# Mutating a minibinder against a Eubacteriales general stress protein

The target was the general stress protein FMN-binding split barrel domain-containing protein from Eubacteriales.

Target sequence: MTKDEIMNLVNRSLFATIGYTDERGRQNVRRVFCVWHKGLGRHLISTNTSSAHVQSLLKNGNACLYFSDDATFEGLCLFGNAVIHFEREYKELLWNEGDEKYYPKGVEDEDYCILEFIADSGRFYRYDGKGDLTASEIAASDAGREFENGYSAFNARVRNYS

Starting binder sequence: MERTTAIEFVKRRAEESEREAGDDPRLVITPFEVTAILFLMEQRGVDVEKPQPEDEAEAAFEELAPIVKAGHPAAD

Folding the sequences together gives this model.
């Protein structure tokens, strides 16, 4: 996979799988909505503070984030750490219209938090080859970028449809 | 047979969900979820802007809406 193809896999993924270590030392995985990212290096996930994965990651931030497409046999595993954000700045960025149905206190709801996954390396695979992503390659993917999502262009199409 | 686009169908279902939910917020399809359902439809090859038989739009919706609802962080 080229760097553009790797970025395309991330941009078209509505879900990713986060891997984490629980308090018993067991490896765990969970699917998450993961549409906001800055290159390959930083990924933002809205989630519940009370969830098992957040409570585990607060104690051990070591994590991985996995993207795949069964139709193309593409896979990308990013290795790094998760940081849990309670700052209003992060929470406002990912807040969606209608979320007050689940979070009655709104964006300030204590059970609403932002998980930031920070990648330091990766491994990719496709039918025609495999390879690794170095820390410098990941840092280069972030350069000159803001947080974005490949979903936002599609959302604009849906909103503007008449 | 009536025809609709996927966008029209899913938006209509979201409007209906707000009226039909009563006190259960889990029955509401939010604007974010509307877009997420349509995004999954397009990944499966549905042209979300092309008119199609309403039964086909409904079948796709019934398949994909539960996936989106289960994956939403507020569903934990």

All structures and binding outcomes here were computed, not measured.

## Trial 1: p.Gly71Pro

Predicted affinity for the p.Gly71Pro variant stayed about the same. Gly71, in the binder's third helix, had only grazed target Phe15 and Phe33. Proline rested against both rings, but contacts elsewhere were both gained and lost, and the starting design remained the running best.

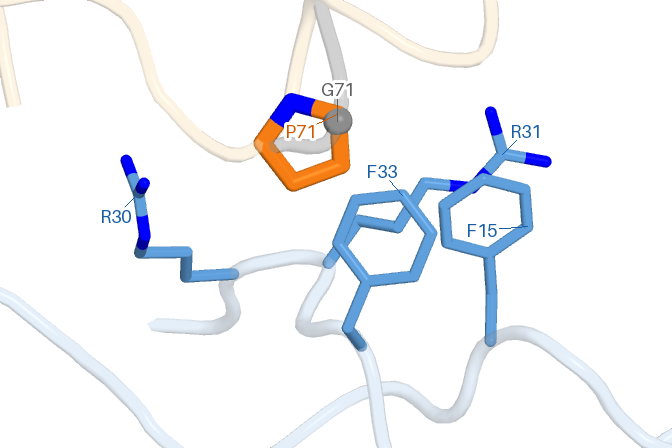
Close-up of p.Gly71Pro, with the old residue gray, the new one orange, and target Phe15, Arg30, Arg31 and Phe33 blue. Each close-up shows one of several predicted models, with close polar atoms joined by dashes; the text counts only contacts that most of the models share.

## Trial 2: p.Asp76Met

In silico, the p.Asp76Met variant's affinity was on par with the running best. The binder's last residue traded a salt bridge with target Arg30 for packing against Arg30 and Arg31. The exchange was apparently even, and the mutation was not kept.

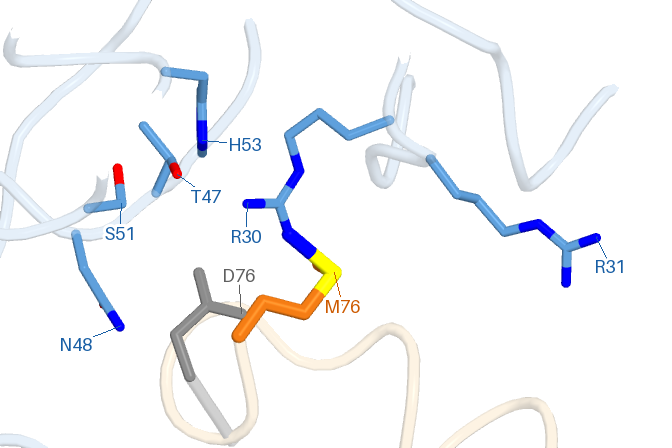
The p.Asp76Met site with target Arg30, Arg31 and His53.

## Trial 3: p.Ile67Tyr

The p.Ile67Tyr variant looked like a better binder than the running best in the prediction, and was carried forward. In the third helix, Ile67 had leaned on target Phe15, whereas tyrosine only brushed Phe15 and Arg31. New contacts formed with target Lys101, but these had also appeared in trial 2 without benefit, so the contacts did not explain the gain.

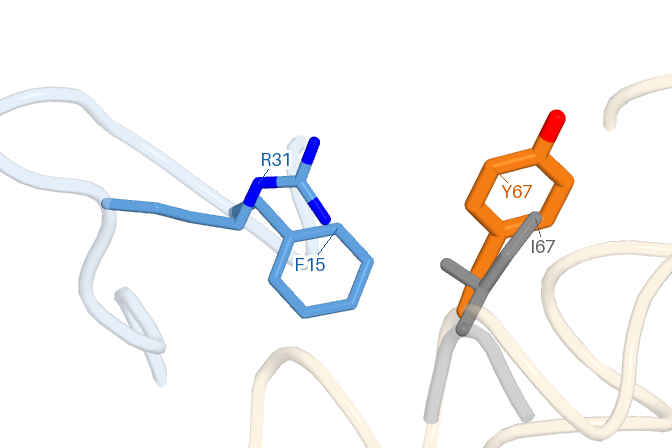
The p.Ile67Tyr site with target Phe15 and Arg31.

## Trial 4: p.Phe39Tyr

Predicted affinity went up with p.Phe39Tyr, which joined the running best. Phe39, in the binder's second helix, had nestled among target Arg12, Leu14, Gly150, Tyr151 and Phe154. Tyrosine kept those contacts and added a hydrogen bond to the Arg12 backbone. Its hydroxyl probably helped by finding a polar partner without sacrificing the ring's fit.

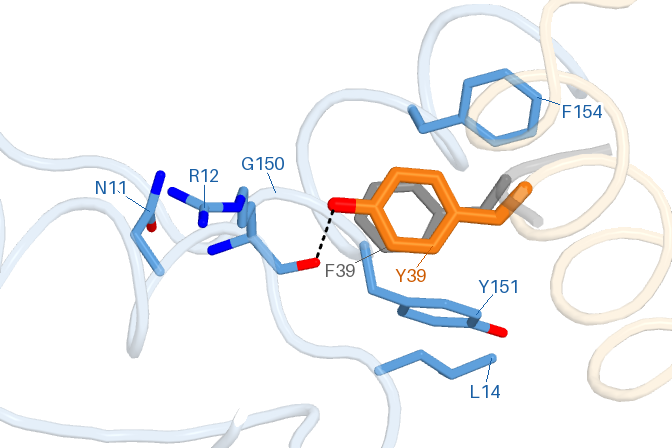
View of p.Phe39Tyr among target Arg12, Leu14, Tyr151 and Phe154.

## Trial 5: p.Phe32Met

In silico, the p.Phe32Met variant's affinity declined sharply relative to the running best. Binder Phe32, early in the second helix, had contacted target Phe33, Val35 and Tyr151. Methionine retained Tyr151 and reached target Asn96 but lost the other two, suggesting that a flexible chain filled this site less well than a flat ring. Phenylalanine stayed.

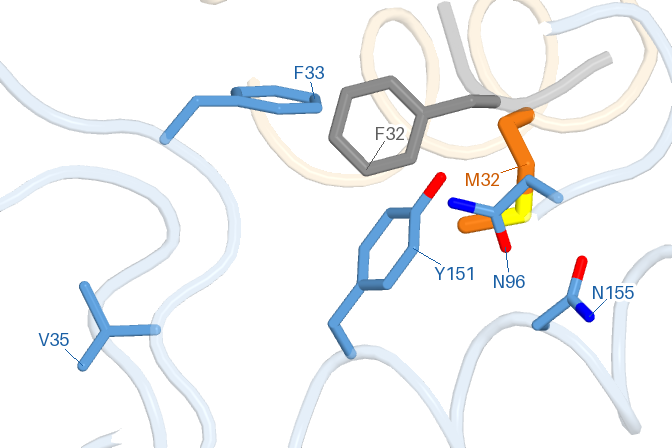
View of p.Phe32Met among target Phe33, Val35, Asn96 and Tyr151.

## Trial 6: p.Glu42Met

As modelled, the p.Glu42Met variant looked like a worse binder than the running best and was dropped. Second-helix Glu42 had lain against target Phe154 and formed a salt bridge with Arg157. Methionine kept only the packing, while binder Phe32 and Tyr39 lost touch with target Val35 and Leu14, respectively. Any of these losses could have contributed.

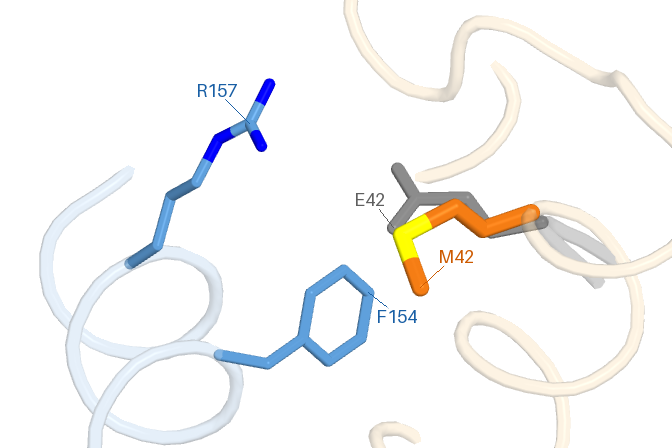
The p.Glu42Met site with target Phe154 and Arg157.

## Trial 7: p.Gly71Ala

Predicted affinity for the p.Gly71Ala variant went up, making it the running best. Where glycine had merely skimmed target Phe15, Arg31 and Phe33, alanine settled against them, and the backbones of binder Ala71 and His72 hydrogen-bonded to target Arg30. A methyl group plausibly filled a small gap while favoring the helix. Proline, which had added packing without benefit on the starting design, generally suits helices less well.

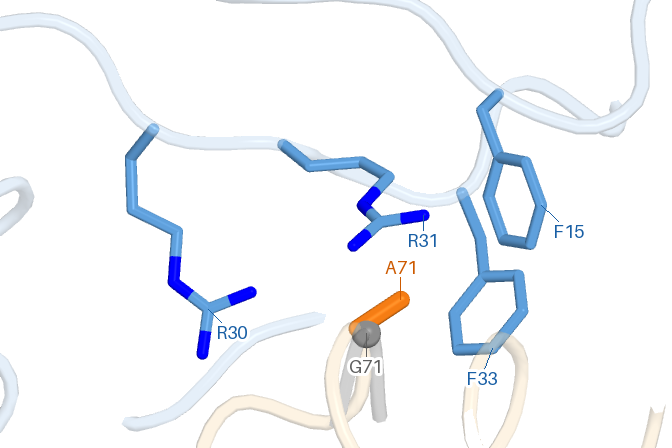
Close-up of p.Gly71Ala beside target Phe15, Arg30, Arg31 and Phe33.

## Trial 8: p.Phe32Ile

Computed affinity for p.Phe32Ile declined relative to the running best, so it was set aside. Isoleucine touched target Phe33, Cys34 and Asn96, but gave up Val35 and both the packing and the backbone hydrogen bond with Tyr151. Hydrophobicity alone seemed insufficient here without the ring's shape and reach.

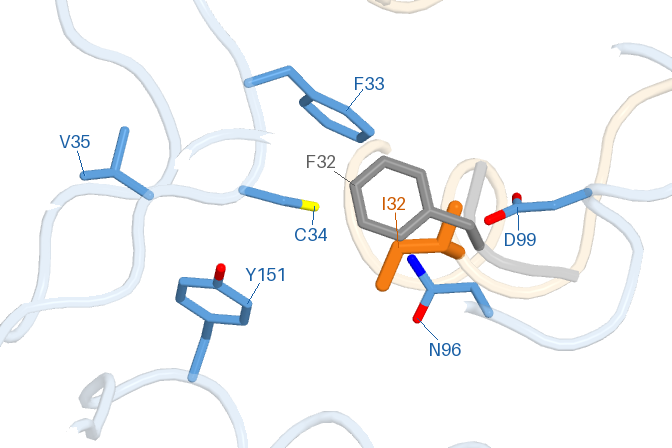
View of p.Phe32Ile among target Phe33, Cys34, Val35, Asn96 and Tyr151.

## Trial 9: p.Ala71Trp

The p.Ala71Trp variant looked like a far worse binder than the running best in the prediction. Tryptophan still met target Phe15 and Arg31, but lost alanine's contact with Phe33 and its backbone hydrogen bond to Arg30. The indole was probably too bulky for this spot, and alanine stayed.

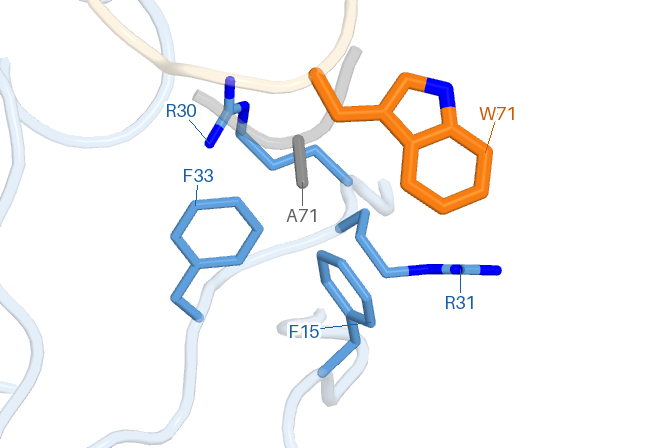
Close-up of p.Ala71Trp beside target Phe15, Arg30, Arg31 and Phe33.

## Trial 10: p.Glu33Asp

Predicted affinity stayed about the same with p.Glu33Asp, which was not adopted. Glu33, in the binder's second helix, had packed against target Tyr102 and hydrogen-bonded to it. The shorter aspartate hardly reached that residue, suggesting the interaction was dispensable or offset by packing gained elsewhere.

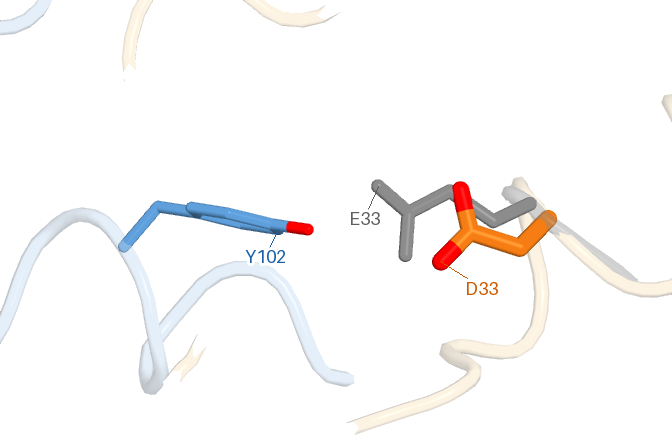
The p.Glu33Asp site with target Tyr102.

## Trial 11: p.Ile7Val

In silico, the p.Ile7Val variant's affinity fell far below the running best, and it was discarded. Both side chains touched target Tyr161 from the first helix, but with valine, binder Thr5 and Glu8 lost their hydrogen bonds to that tyrosine. Isoleucine's extra carbon may have maintained the spacing those bonds needed.

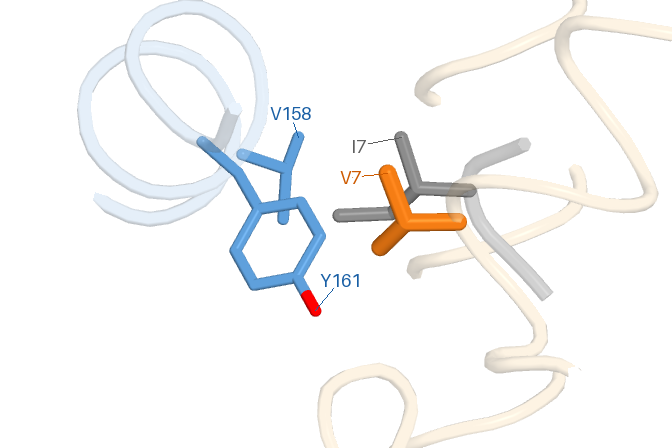
The p.Ile7Val site with target Val158 and Tyr161.

## Trial 12: p.Tyr39Phe

The modelled p.Tyr39Phe reversion looked like a much worse binder than the running best. Most ring contacts survived, but the hydrogen bond to the target Arg12 backbone vanished, as did those from binder Ala71 and His72 to target Arg30. Together with trial 4, this pointed to the hydroxyl's importance, and tyrosine was retained.

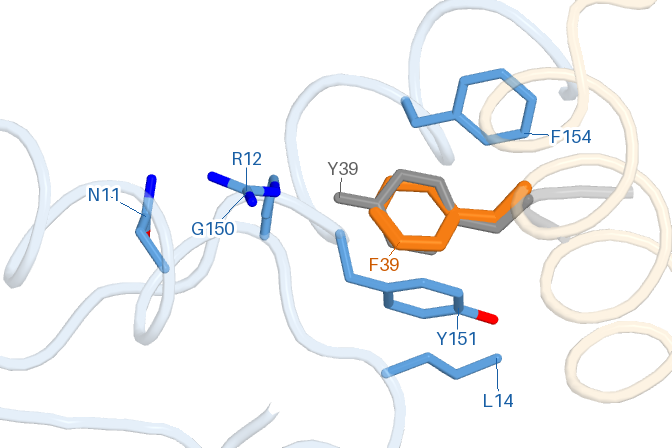
View of p.Tyr39Phe among target Arg12, Leu14, Gly150, Tyr151 and Phe154.

## Trial 13: p.Phe32Gln

Predicted affinity for the p.Phe32Gln variant went down. Glutamine preserved contact with target Phe33 and the backbone hydrogen bond to Tyr151, but no longer packed against Val35, Asn96 or Tyr151. A polar amide was likely a poor match for this largely hydrophobic patch, and phenylalanine again stayed.

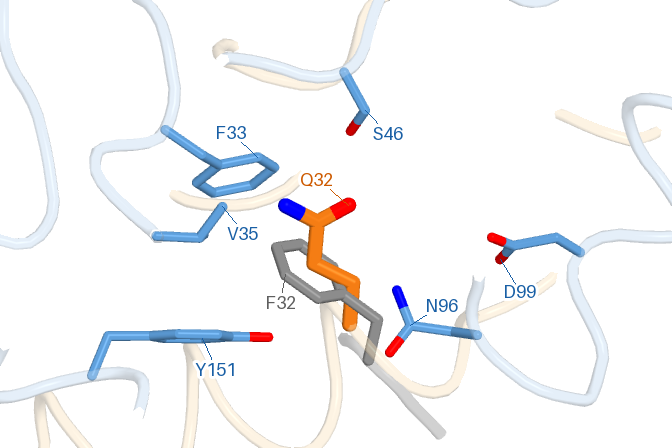
View of p.Phe32Gln among target Phe33, Val35, Asn96 and Tyr151.

## Trial 14: p.Ala71Lys

In silico, affinity declined relative to the running best with p.Ala71Lys, which was dropped. Lysine kept only target Phe33, losing Phe15, Arg31 and the backbone hydrogen bond to Arg30. Its length and its positive charge near two arginines may both have counted against it.

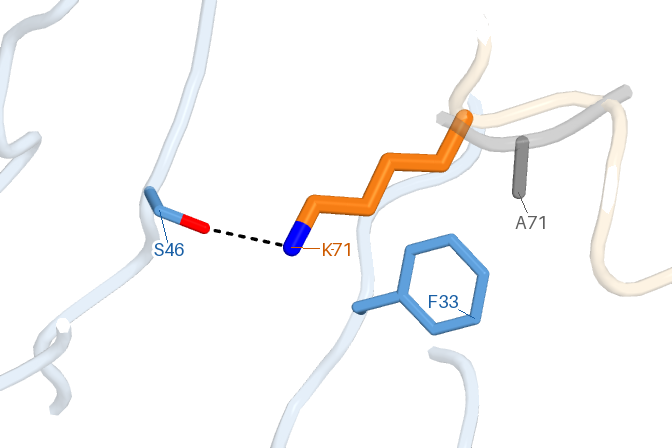
Close-up of p.Ala71Lys with target Phe33 and Ser46, the old binder overlaid on the new pose.

## Trial 15: p.Pro73Lys

In the prediction, p.Pro73Lys looked like a far worse binder than the running best and was rejected. Pro73, in the binder's C-terminal loop, had sat against target Thr47 and Asn48. Lysine instead touched target Tyr102 and hydrogen-bonded to Tyr103, while binder Ala71 and His72 lost their bonds to target Arg30. Proline's rigidity may have held this stretch in place.

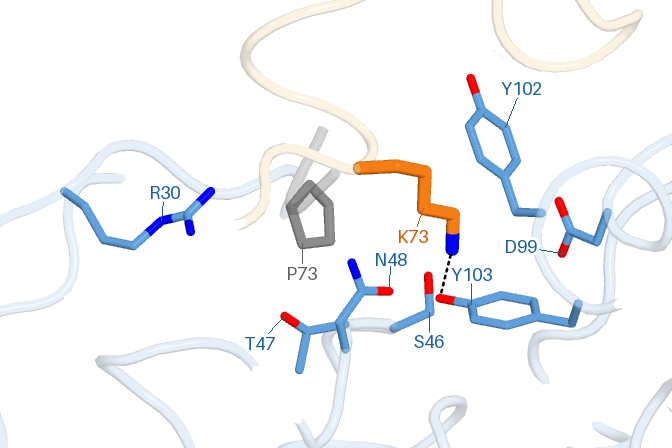
The p.Pro73Lys site with target Arg30, Thr47, Asn48, Tyr102 and Tyr103.

## Trial 16: p.Ala36Lys

Predicted affinity went down steeply with p.Ala36Lys, so alanine stayed. Second-helix Ala36 had touched only target Leu14, and lysine added packing with Phe33 and Tyr151 plus a hydrogen bond to Tyr151. However, binder Phe32 lost its own hold on that tyrosine, so the larger residue seemingly displaced a more valuable interaction.

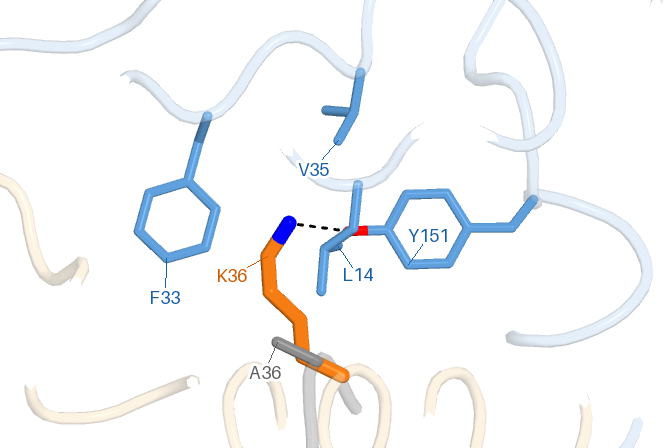
View of p.Ala36Lys among target Leu14, Phe33, Val35 and Tyr151.

## Trial 17: p.Glu42Leu

In silico, the p.Glu42Leu variant's affinity was on par with the running best, which stood unchanged. Like methionine, leucine kept target Phe154 and lost the Arg157 salt bridge, so that loss alone could not account for trial 6. Leucine left the contacts of binder Phe32 and Tyr39 intact, which may have made the difference.

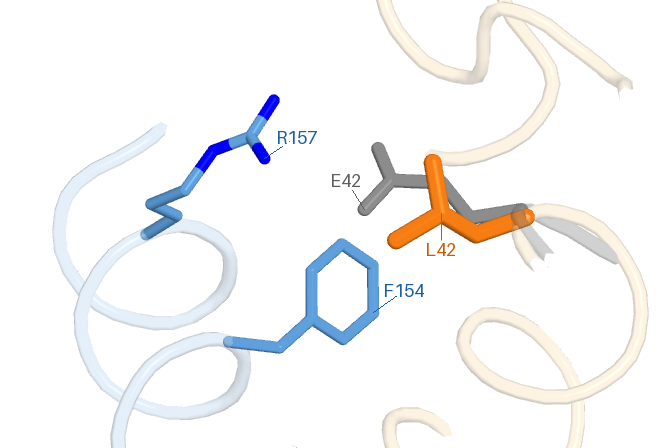
The p.Glu42Leu site with target Phe154 and Arg157.

## The resulting design and what the target favored

The overall best was p.Phe39Tyr + p.Ile67Tyr + p.Gly71Ala, predicted to bind far better than the starting design, with a confidently modelled interface.

Final binder sequence: MERTTAIEFVKRRAEESEREAGDDPRLVITPFEVTAILYLMEQRGVDVEKPQPEDEAEAAFEELAPYVKAAHPAAD

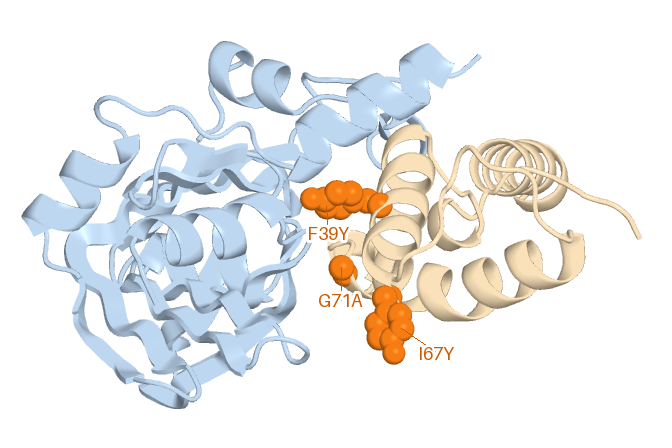
The final complex, with the target pale blue, the binder pale orange and the mutated side chains as orange spheres.

The predictions favored two aromatic anchors on the binder's second helix: Phe32 against target Phe33, Val35 and Tyr151, and Tyr39 hydrogen-bonded to the target Arg12 backbone. They preferred small alanines at binder positions 36 and 71, isoleucine over valine at 7 beside target Tyr161, and proline at 73 against target Thr47 and Asn48. Tyrosine was also favored at 67, near target Phe15, for unclear reasons.

Binder position 33 tolerated aspartate, 76 tolerated methionine, and 42 accepted leucine but not methionine. The changes to avoid, by these predictions, were removing the ring at 32 or the hydroxyl at 39, adding a bulky side chain at 71, and placing lysine at 36, 71 or 73, even where it made new contacts.